# Side-chain requirements at a nanobody–kinase interface

The target was a putative kinase from Actinomycetes, possibly a single domain of it: MSRQFHPAEQGPVSRASEAFLTGDGPGFAGDAGQSAAAGTKTERDVRPGRPQLFLMVGLPGAGKTTRAEELATAHHALRLTPDEWMISLFDGSQPDGKRDLLEGRLIALALRVLRLGTNVVLDFGLWSRDERSALRRLGTTAGADCHVVYLPIDIDAQLIRIAHRQATAPHTTFPMSEADVADWRERFEVPDAAELGGGDIPGPPPGWPGWPEWAVERWPSLTRGDATETRGR

The starting binder was a 117-residue nanobody (VHH): QLQLVESGGGLVQAGGSLRLSCTASGSTDSMGWFRQGPGKEREFVAYISLSDGSTYYADSVKGRFTISRDNAKNTLYLQMNSLKSEDTAVYYCAARRPSSSGPSAVWGKGTRVTVSS

Here is the predicted structure of the unmutated complex.
Amino acid sequence: MSRQFHPAEQGPVSRASEAFLTGDGPGFAGDAGQSAAAGTKTERDVRPGRPQLFLMVGLPGAGKTTRAEELATAHHALRLTPDEWMISLFDGSQPDGKRDLLEGRLIALALRVLRLGTNVVLDFGLWSRDERSALRRLGTTAGADCHVVYLPIDIDAQLIRIAHRQATAPHTTFPMSEADVADWRERFEVPDAAELGGGDIPGPPPGWPGWPEWAVERWPSLTRGDATETRGR
Amino acid sequence: QLQLVESGGGLVQAGGSLRLSCTASGSTDSMGWFRQGPGKEREFVAYISLSDGSTYYADSVKGRFTISRDNAKNTLYLQMNSLKSEDTAVYYCAARRPSSSGPSAVWGKGTRVTVSS
């Protein structure tokens, strides 16, 4: 049975996604392009800038946590990751169903924090395009600019990183074979250019009236109220 | 919801044998055993991939423990031979469940193994 992964069959590494989120261009006094050239806002026009939502996307071993921590520092963002909360709440146990419930409560917290004007990094994995689209829609409703932060990794690098993590954190790391990794790479939905560039958000799958209804089903502890509340003035 | 039910723990004398079982209530990608001794961190024991049947063992148990799976019964086994006092622990069954956000681990509540001298 062949079990070799061919590195040449890996998806392309996107430079655009990395450049989009490098943090270049801080502090430009950006004014509305149609206003006077001076671009100075009056005191009465002061409004907090739009909060930023960063959605971390990548396969195991891609470095999502390290990148998420960097983004949280650079943008003064609250980083939310189910892994840390699961350990704290369940003493190392990870019972089925509890992760989905926790994720829903963390999403609700994230949306509330965004409405308060604070940036958020969601370090959730987010392999499905539908999950990413739902969160982009819910974040936009909460008043945020949403960013899909994709960290590609080739198969050989992934296997090395997984082996290292298993050797250095054996009490929390479930071993993985090359066949397991191949299966994950098949199931992973690579972000497209529209997602990476902040383009239009597609509608939900047929049979769903909107992303809030889809999201409440996907994350049972998330409520319609959480998903539809807007940022007030 | 996927549930893992362990059984087969108990008291055994050093040099003896014991067989643990873990029945999964649903589909899994792969399964394994971890253990936590008194006052110690949980550690890996053995793993079997559902994809190709590959097995892996911690160095401390190689040659003494054998992991196997009965796919028809959705049951994981750990045959433990030549048991030592340092094998005393709560043994946890774990399974990797596929999901749309990536695979996630599910853990049983554990079964206690005590090896007396």

The site on the target combined aromatic residues (W127, F174, W184) with acidic ones (D96, E103, E131, D180) and the loops around S128 and P175. Numbering runs sequentially along each chain, not by an antibody scheme, and residues below belong to the binder unless assigned to the target. All structures and effects on binding were computed, and are best read as plausible estimates, not measurements. Each variant was built on, and compared with, the best design so far, called the reference.

## The CDR3 loop

The starting design had no reliably placed binding pose, so S104 and A105, in its third complementarity-determining region (CDR3), had no assignable partners. For S104Y+A105L, the predicted outcome was essentially no change in affinity. The larger side chains left the pose unresolved, and the start remained the reference.

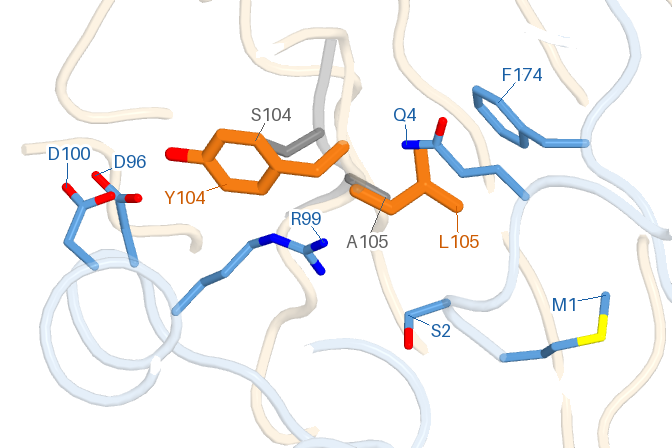
S104Y+A105L near target D96, R99 and F174, with old side chains gray, new ones orange and target residues blue. Each close-up shows one of several predicted models, with close polar atoms joined by dashes; a bond that most other predictions lack is treated as absent in the text.

G102L+P103Y replaced a flexible glycine and a rigid proline, again without known partners. With these mutations in place, predicted binding fell. No dependable pose emerged, so contacts could not explain the loss.

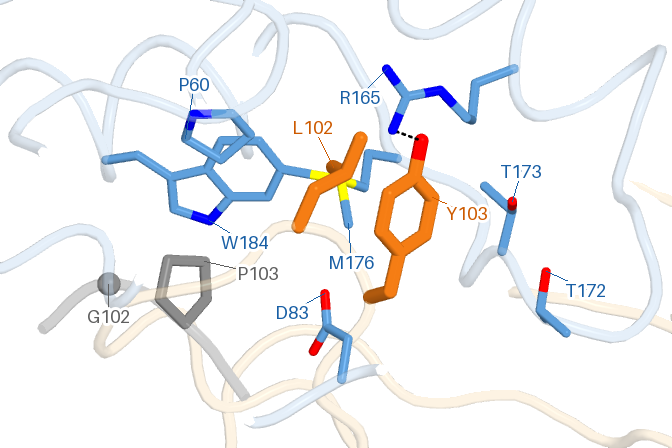
G102L+P103Y near target T173, M176 and W184, with the old binder laid onto the new pose.

A94F+V106K put an aromatic ring and a positive charge at opposite ends of CDR3, where contacts were likewise undefined. The modelled complex seemed more loosely bound. Its geometry stayed uncertain, leaving the cause open.

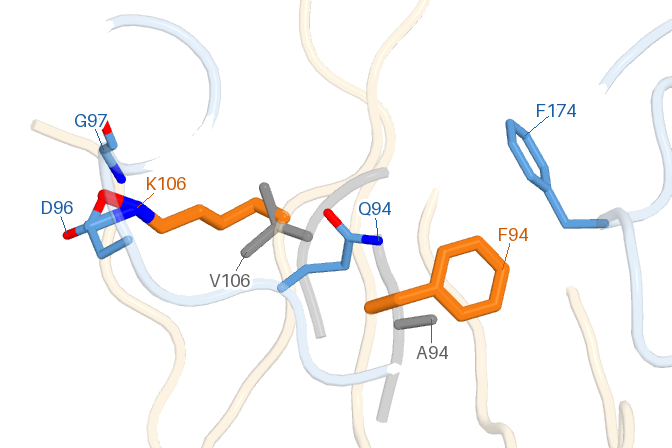
A94F+V106K with target Q94, D96, G97 and F174.

P98F+S100G altered two more residues of the still unplaced loop. The pair was expected to strengthen the complex, and became the reference. A defined pose appeared, in which F98 lay against target W127, W184 and R187, while G100 made backbone-to-backbone hydrogen bonds with target W127 and S128. The ring plausibly anchored the loop on this aromatic patch while glycine let the backbones meet, although their contributions were not separated.

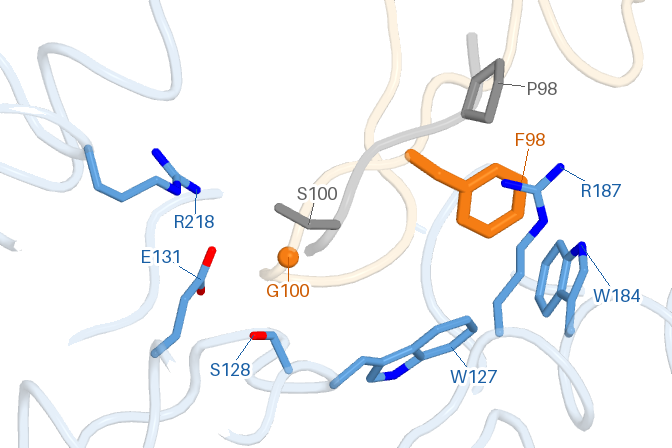
P98F+S100G with target W127, S128, W184 and R187.

## The framework face and the start of CDR2

Y47W enlarged a residue that rested on target F174 and P175 and hydrogen-bonded to target D180. The predicted outcome was a gain of affinity, and the mutation was carried forward. W47 kept both packing partners but gave up the hydrogen bond. Elsewhere, E43 reached target H171, A105 reached target F174, and D29 moved away from the like charge of target D180. The broader indole probably suited this nonpolar surface better than a phenol.

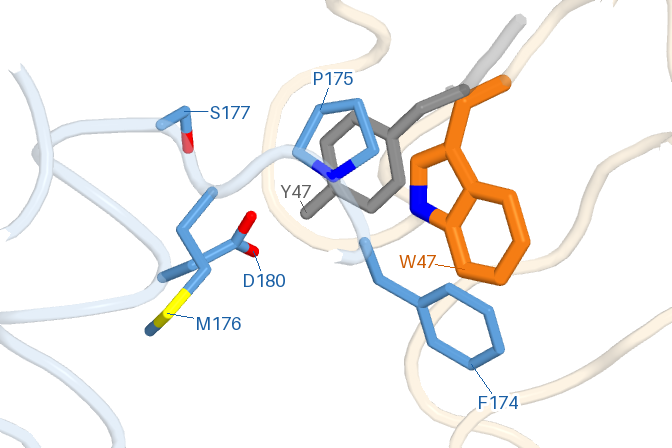
Y47W with target F174, P175 and D180.

S49R replaced a serine that also hydrogen-bonded to target D180. With arginine in place, predicted binding fell. R49 formed salt bridges with target D180 and D183 and touched target A179, but the pose shifted, breaking the hydrogen bonds of F44, S51 and D52 to target H171, D180 and S177, respectively. Complementary charge apparently did not repay the cost of fitting in so long a side chain, and serine stayed.

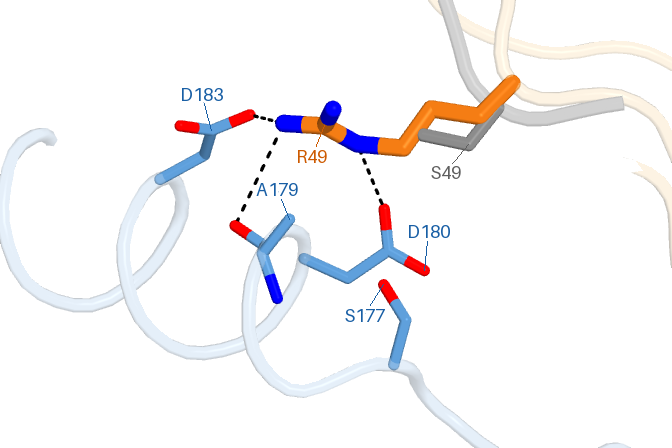
S49R with target S177, A179, D180 and D183.

## The flanks of CDR3 and the edge of CDR2

S104Y, now on its own, replaced a serine that only grazed target R99. The modelled complex seemed more loosely bound. Y104 packed against target R99, and W107 gained a backbone hydrogen bond with target Q94. However, the binder moved, losing contacts from E43 and F44 to target H171 and from S49 to target D180, which may have outweighed the local gain.

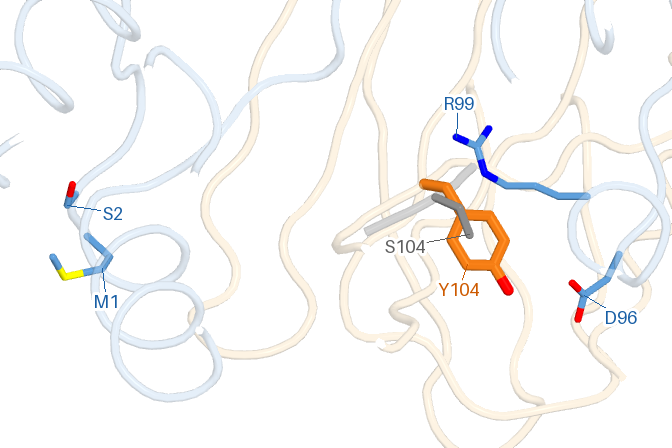
S104Y with target D96 and R99.

L50G+S104Y+A105L added two mutations to that tyrosine: one at L50, which had no consistent target partner, and one at A105, which touched target F174. The combination was expected to weaken the complex. Y104 hydrogen-bonded to target D96 and lay against target R99, L105 stayed on target F174, and G50 remained unengaged. The shifted pose cost F44 its hold on target H171 and D52 its bond to target S177, a possible source of the loss.

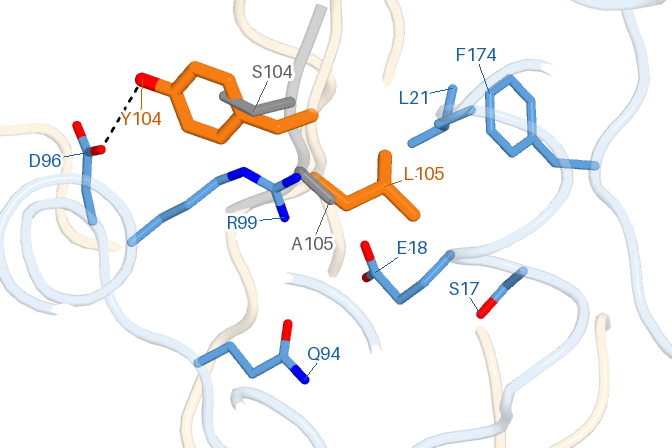
S104Y and A105L with target D96, R99 and F174.

S51A+A105Q removed a hydroxyl bonded to target D180 and lengthened the alanine on target F174. The predicted outcome was a loss of affinity. A51 touched target A179 and Q105 still met target F174, but E43 packing and an F44 hydrogen bond at target H171 disappeared. Either the missing hydroxyl or the larger, polar glutamine could have been responsible.

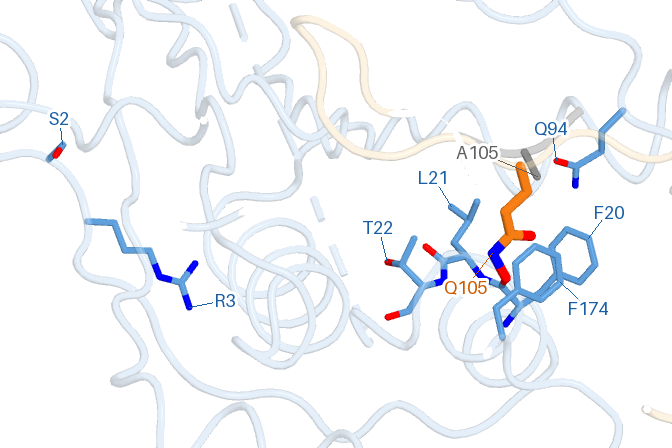
A105Q with target L21, Q94 and F174.

S99T+A105L changed a serine without a stable partner and the same alanine beside target F174. With both in place, computed binding fell. T99 hydrogen-bonded to target R218 and R97 formed a salt bridge with target D100, but L105 left target F174 and merely brushed target L21 and Q94. The displaced binder also lost the contacts of F44 with target H171 and S49 with target D180, which the new polar contacts apparently could not replace.

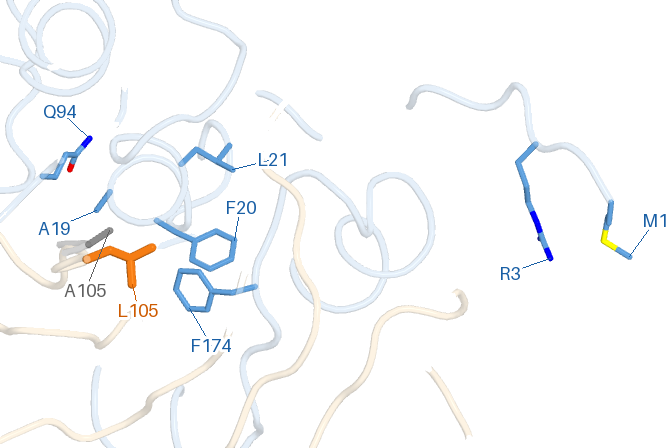
A105L with target L21, Q94 and F174.

S51A+S104Y+A105L combined changes to the hydrogen bond with target D180, the glancing contact with target R99 and the packing on target F174. The modelled complex seemed less tightly bound, so the reference stood. Y104 bonded to target D96 and L105 met target F174, but A51 found no lasting partner. Once more the pose moved, and the separation of F44 from target H171 and S49 from target D180 offered a likely explanation.

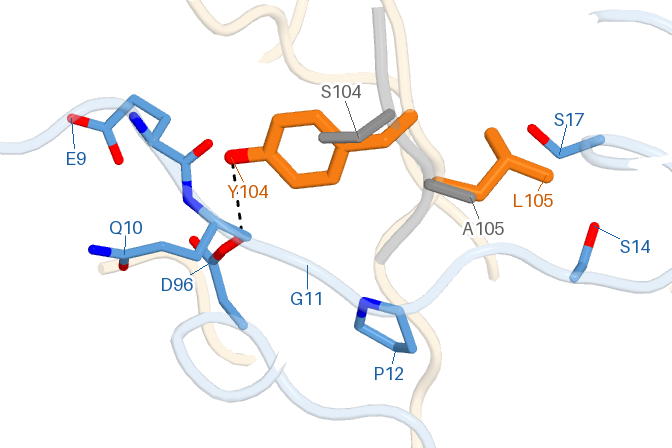
S104Y and A105L with target P12, S14, S17 and D96.

S51A+R96V+S104Y changed the same two serines together with R96, which lay on target F174 and W184 and hydrogen-bonded to the backbone of target F174 and P175. This set was expected to strengthen the complex, and became the reference. V96 kept both aromatic partners, A51 packed against target A179 and D180, and Y104 contacted target D96 and R99, hydrogen-bonding to the former. F44 now paired its backbone with that of target H171.

A compact, uncharged valine may have fitted the aromatic surface better than arginine. R96V was not tested alone, however, and this variant also differed from the preceding one in keeping A105, so the gain belonged to the combination.

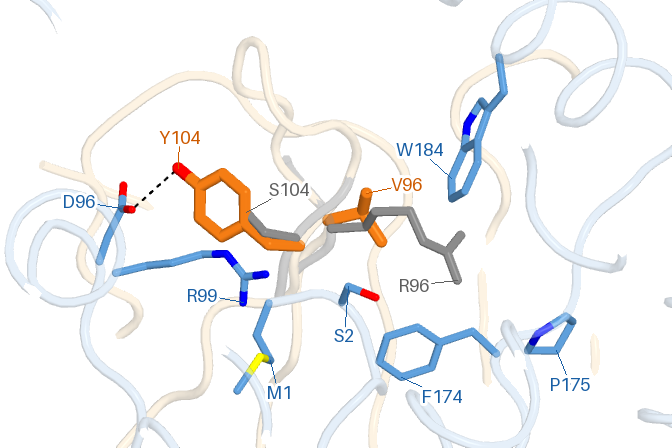
R96V and S104Y with target D96, R99, F174 and W184.

## The CDR3 tip and its neighbouring loops

Y56L+S101T+P103G altered three engaged residues. Y56 lay on target P175 and bonded to the backbone of target S177, S101 hydrogen-bonded to target E103, L126 and E131, and P103 rested against target W127 and W184. The predicted outcome was a large loss of affinity. The binder could no longer be placed reliably. A lost ring, a crowded polar site or a more flexible loop might each have contributed.

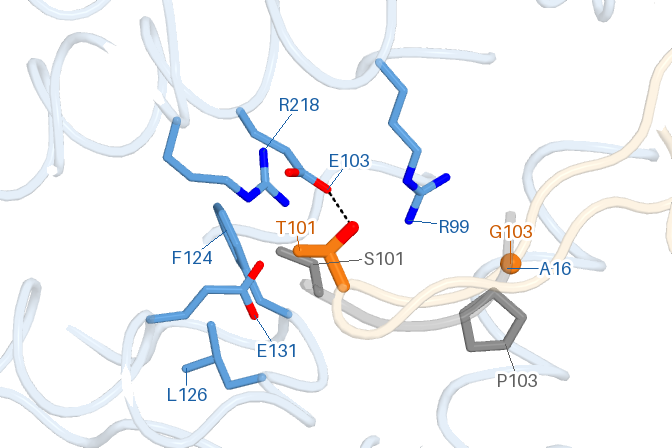
S101T and P103G with target E103, L126 and E131.

F98P+G100S restored the starting residues where F98 met target W127, W184 and R187 and the G100 backbone bonded to target W127, S128 and E131. With this reversion in place, predicted binding fell sharply. In the shifted pose, P98 only skimmed target R187, while S100 bonded to target S128 and E131 but not to target W127. This supported the pair's role as an anchor, again without dividing the credit.

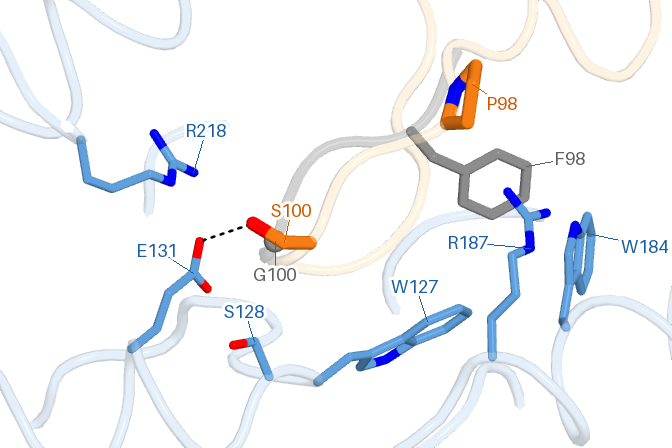
F98P+G100S with target W127, S128, E131, W184 and R187.

D52G+S54I+V96I changed an aspartate that bonded to target S177 and touched target A179, a serine just within reach of target S177, and the valine on target F174 and W184. The modelled complex seemed far more loosely bound. I54 packed against target S177, and I96 added target L21 to its aromatic partners. G52, however, had no regular contact, and W47, S49 and A51 lost interactions with target P175, D180 and A179, respectively. Extra hydrophobic contact seemed a poor substitute for this largely polar network.

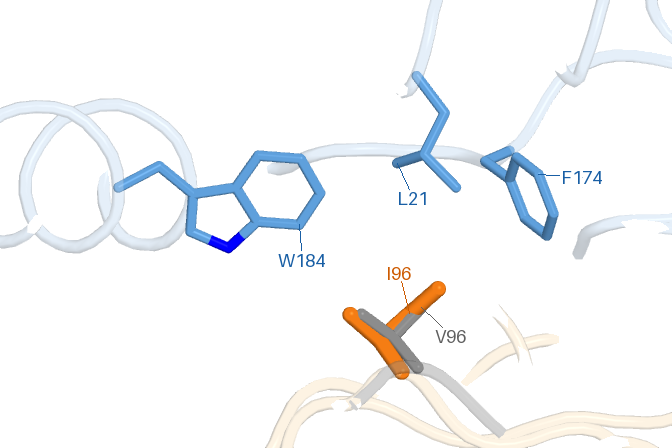
V96I with target L21, F174 and W184.

S30R+D52N+F98L changed a CDR1 serine in marginal contact with target D180, the aspartate beside target S177 and A179, and the ring on target W127, W184 and R187. The combination was expected to weaken the complex greatly. No trustworthy pose remained to explain why. Losing the ring was a plausible cause, consistent with the reversion, but the other two mutations could not be excluded.

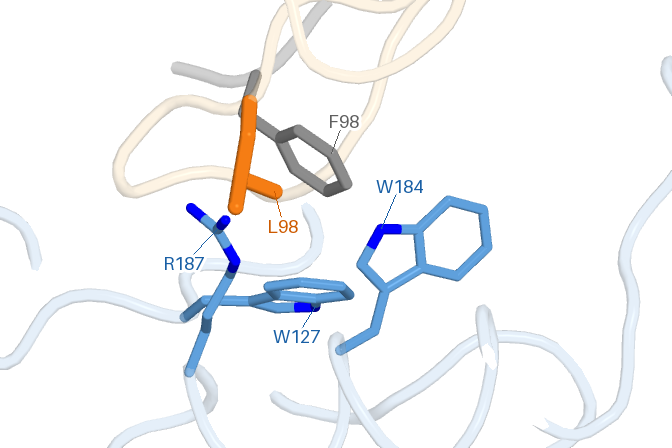
F98L with target W127, W184 and R187.

A94G+F98H+G100K replaced an alanine with no persistent contact, the same phenylalanine, and the glycine bonded to target W127, S128 and E131. The predicted outcome was a loss of affinity. G94 stayed unengaged, H98 retained target W184 and R187, and K100 kept a backbone bond to target S128 while packing against target S128 and E131. Neither H98 nor K100 held target W127, and W47, Y56 and V96 each lost a contact. The smaller, more polar ring may have preserved only part of the anchor.

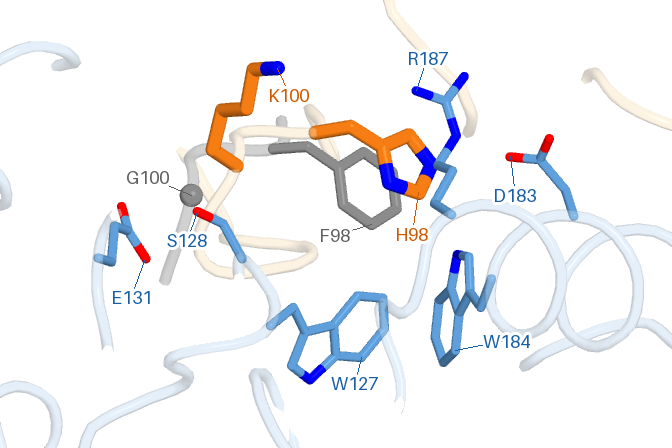
F98H and G100K with target W127, S128, E131, W184 and R187.

## The interface as a whole

The best design overall carried Y47W+S51A+R96V+P98F+S100G+S104Y. It had a confidently modelled interface and was predicted to bind far better than the start.

Its sequence was: QLQLVESGGGLVQAGGSLRLSCTASGSTDSMGWFRQGPGKEREFVAWISLADGSTYYADSVKGRFTISRDNAKNTLYLQMNSLKSEDTAVYYCAAVRFSGSGPYAVWGKGTRVTVSS

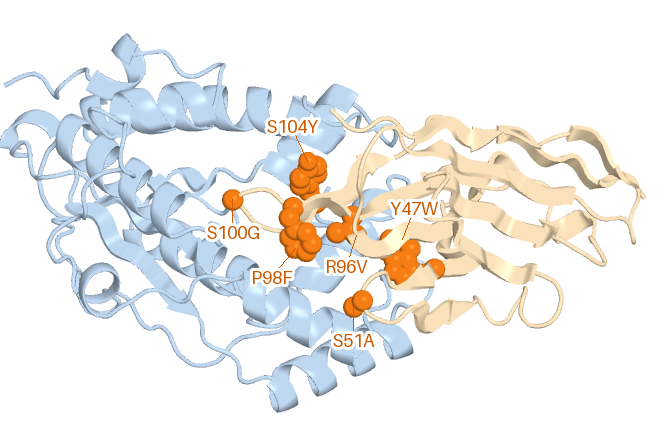
The whole final complex, with the target pale blue, the binder pale orange and side chains that differ from the start as orange spheres.

The predictions favored a CDR3 that covered the target's aromatic residues while pairing with its backbone. This meant phenylalanine at 98 and proline at 103 against target W127 and W184, glycine at 100 beside target W127 and S128, and a small hydroxyl at 101 for target E103 and E131. Compact nonpolar residues at 96 and 105 suited target F174. Tyrosine at 104 was favored only together with A51 and V96, and most of these preferences were likewise inferred from combined mutations.

On the adjoining face, the models favored tryptophan at 47, the only gain isolated by a single mutation, with F44 and Y56 also lining the target's H171–S177 loop. Short polar residues at 49 and 52 supplied hydrogen bonds to target D180 and S177. The predictions argued against arginine at 49, and against combinations that enlarged A105 or replaced F98 or D52. New salt bridges or packing generally brought no predicted benefit when they came at the expense of the binder's hold on target H171 and its hydrogen bonds around target S177 and D180.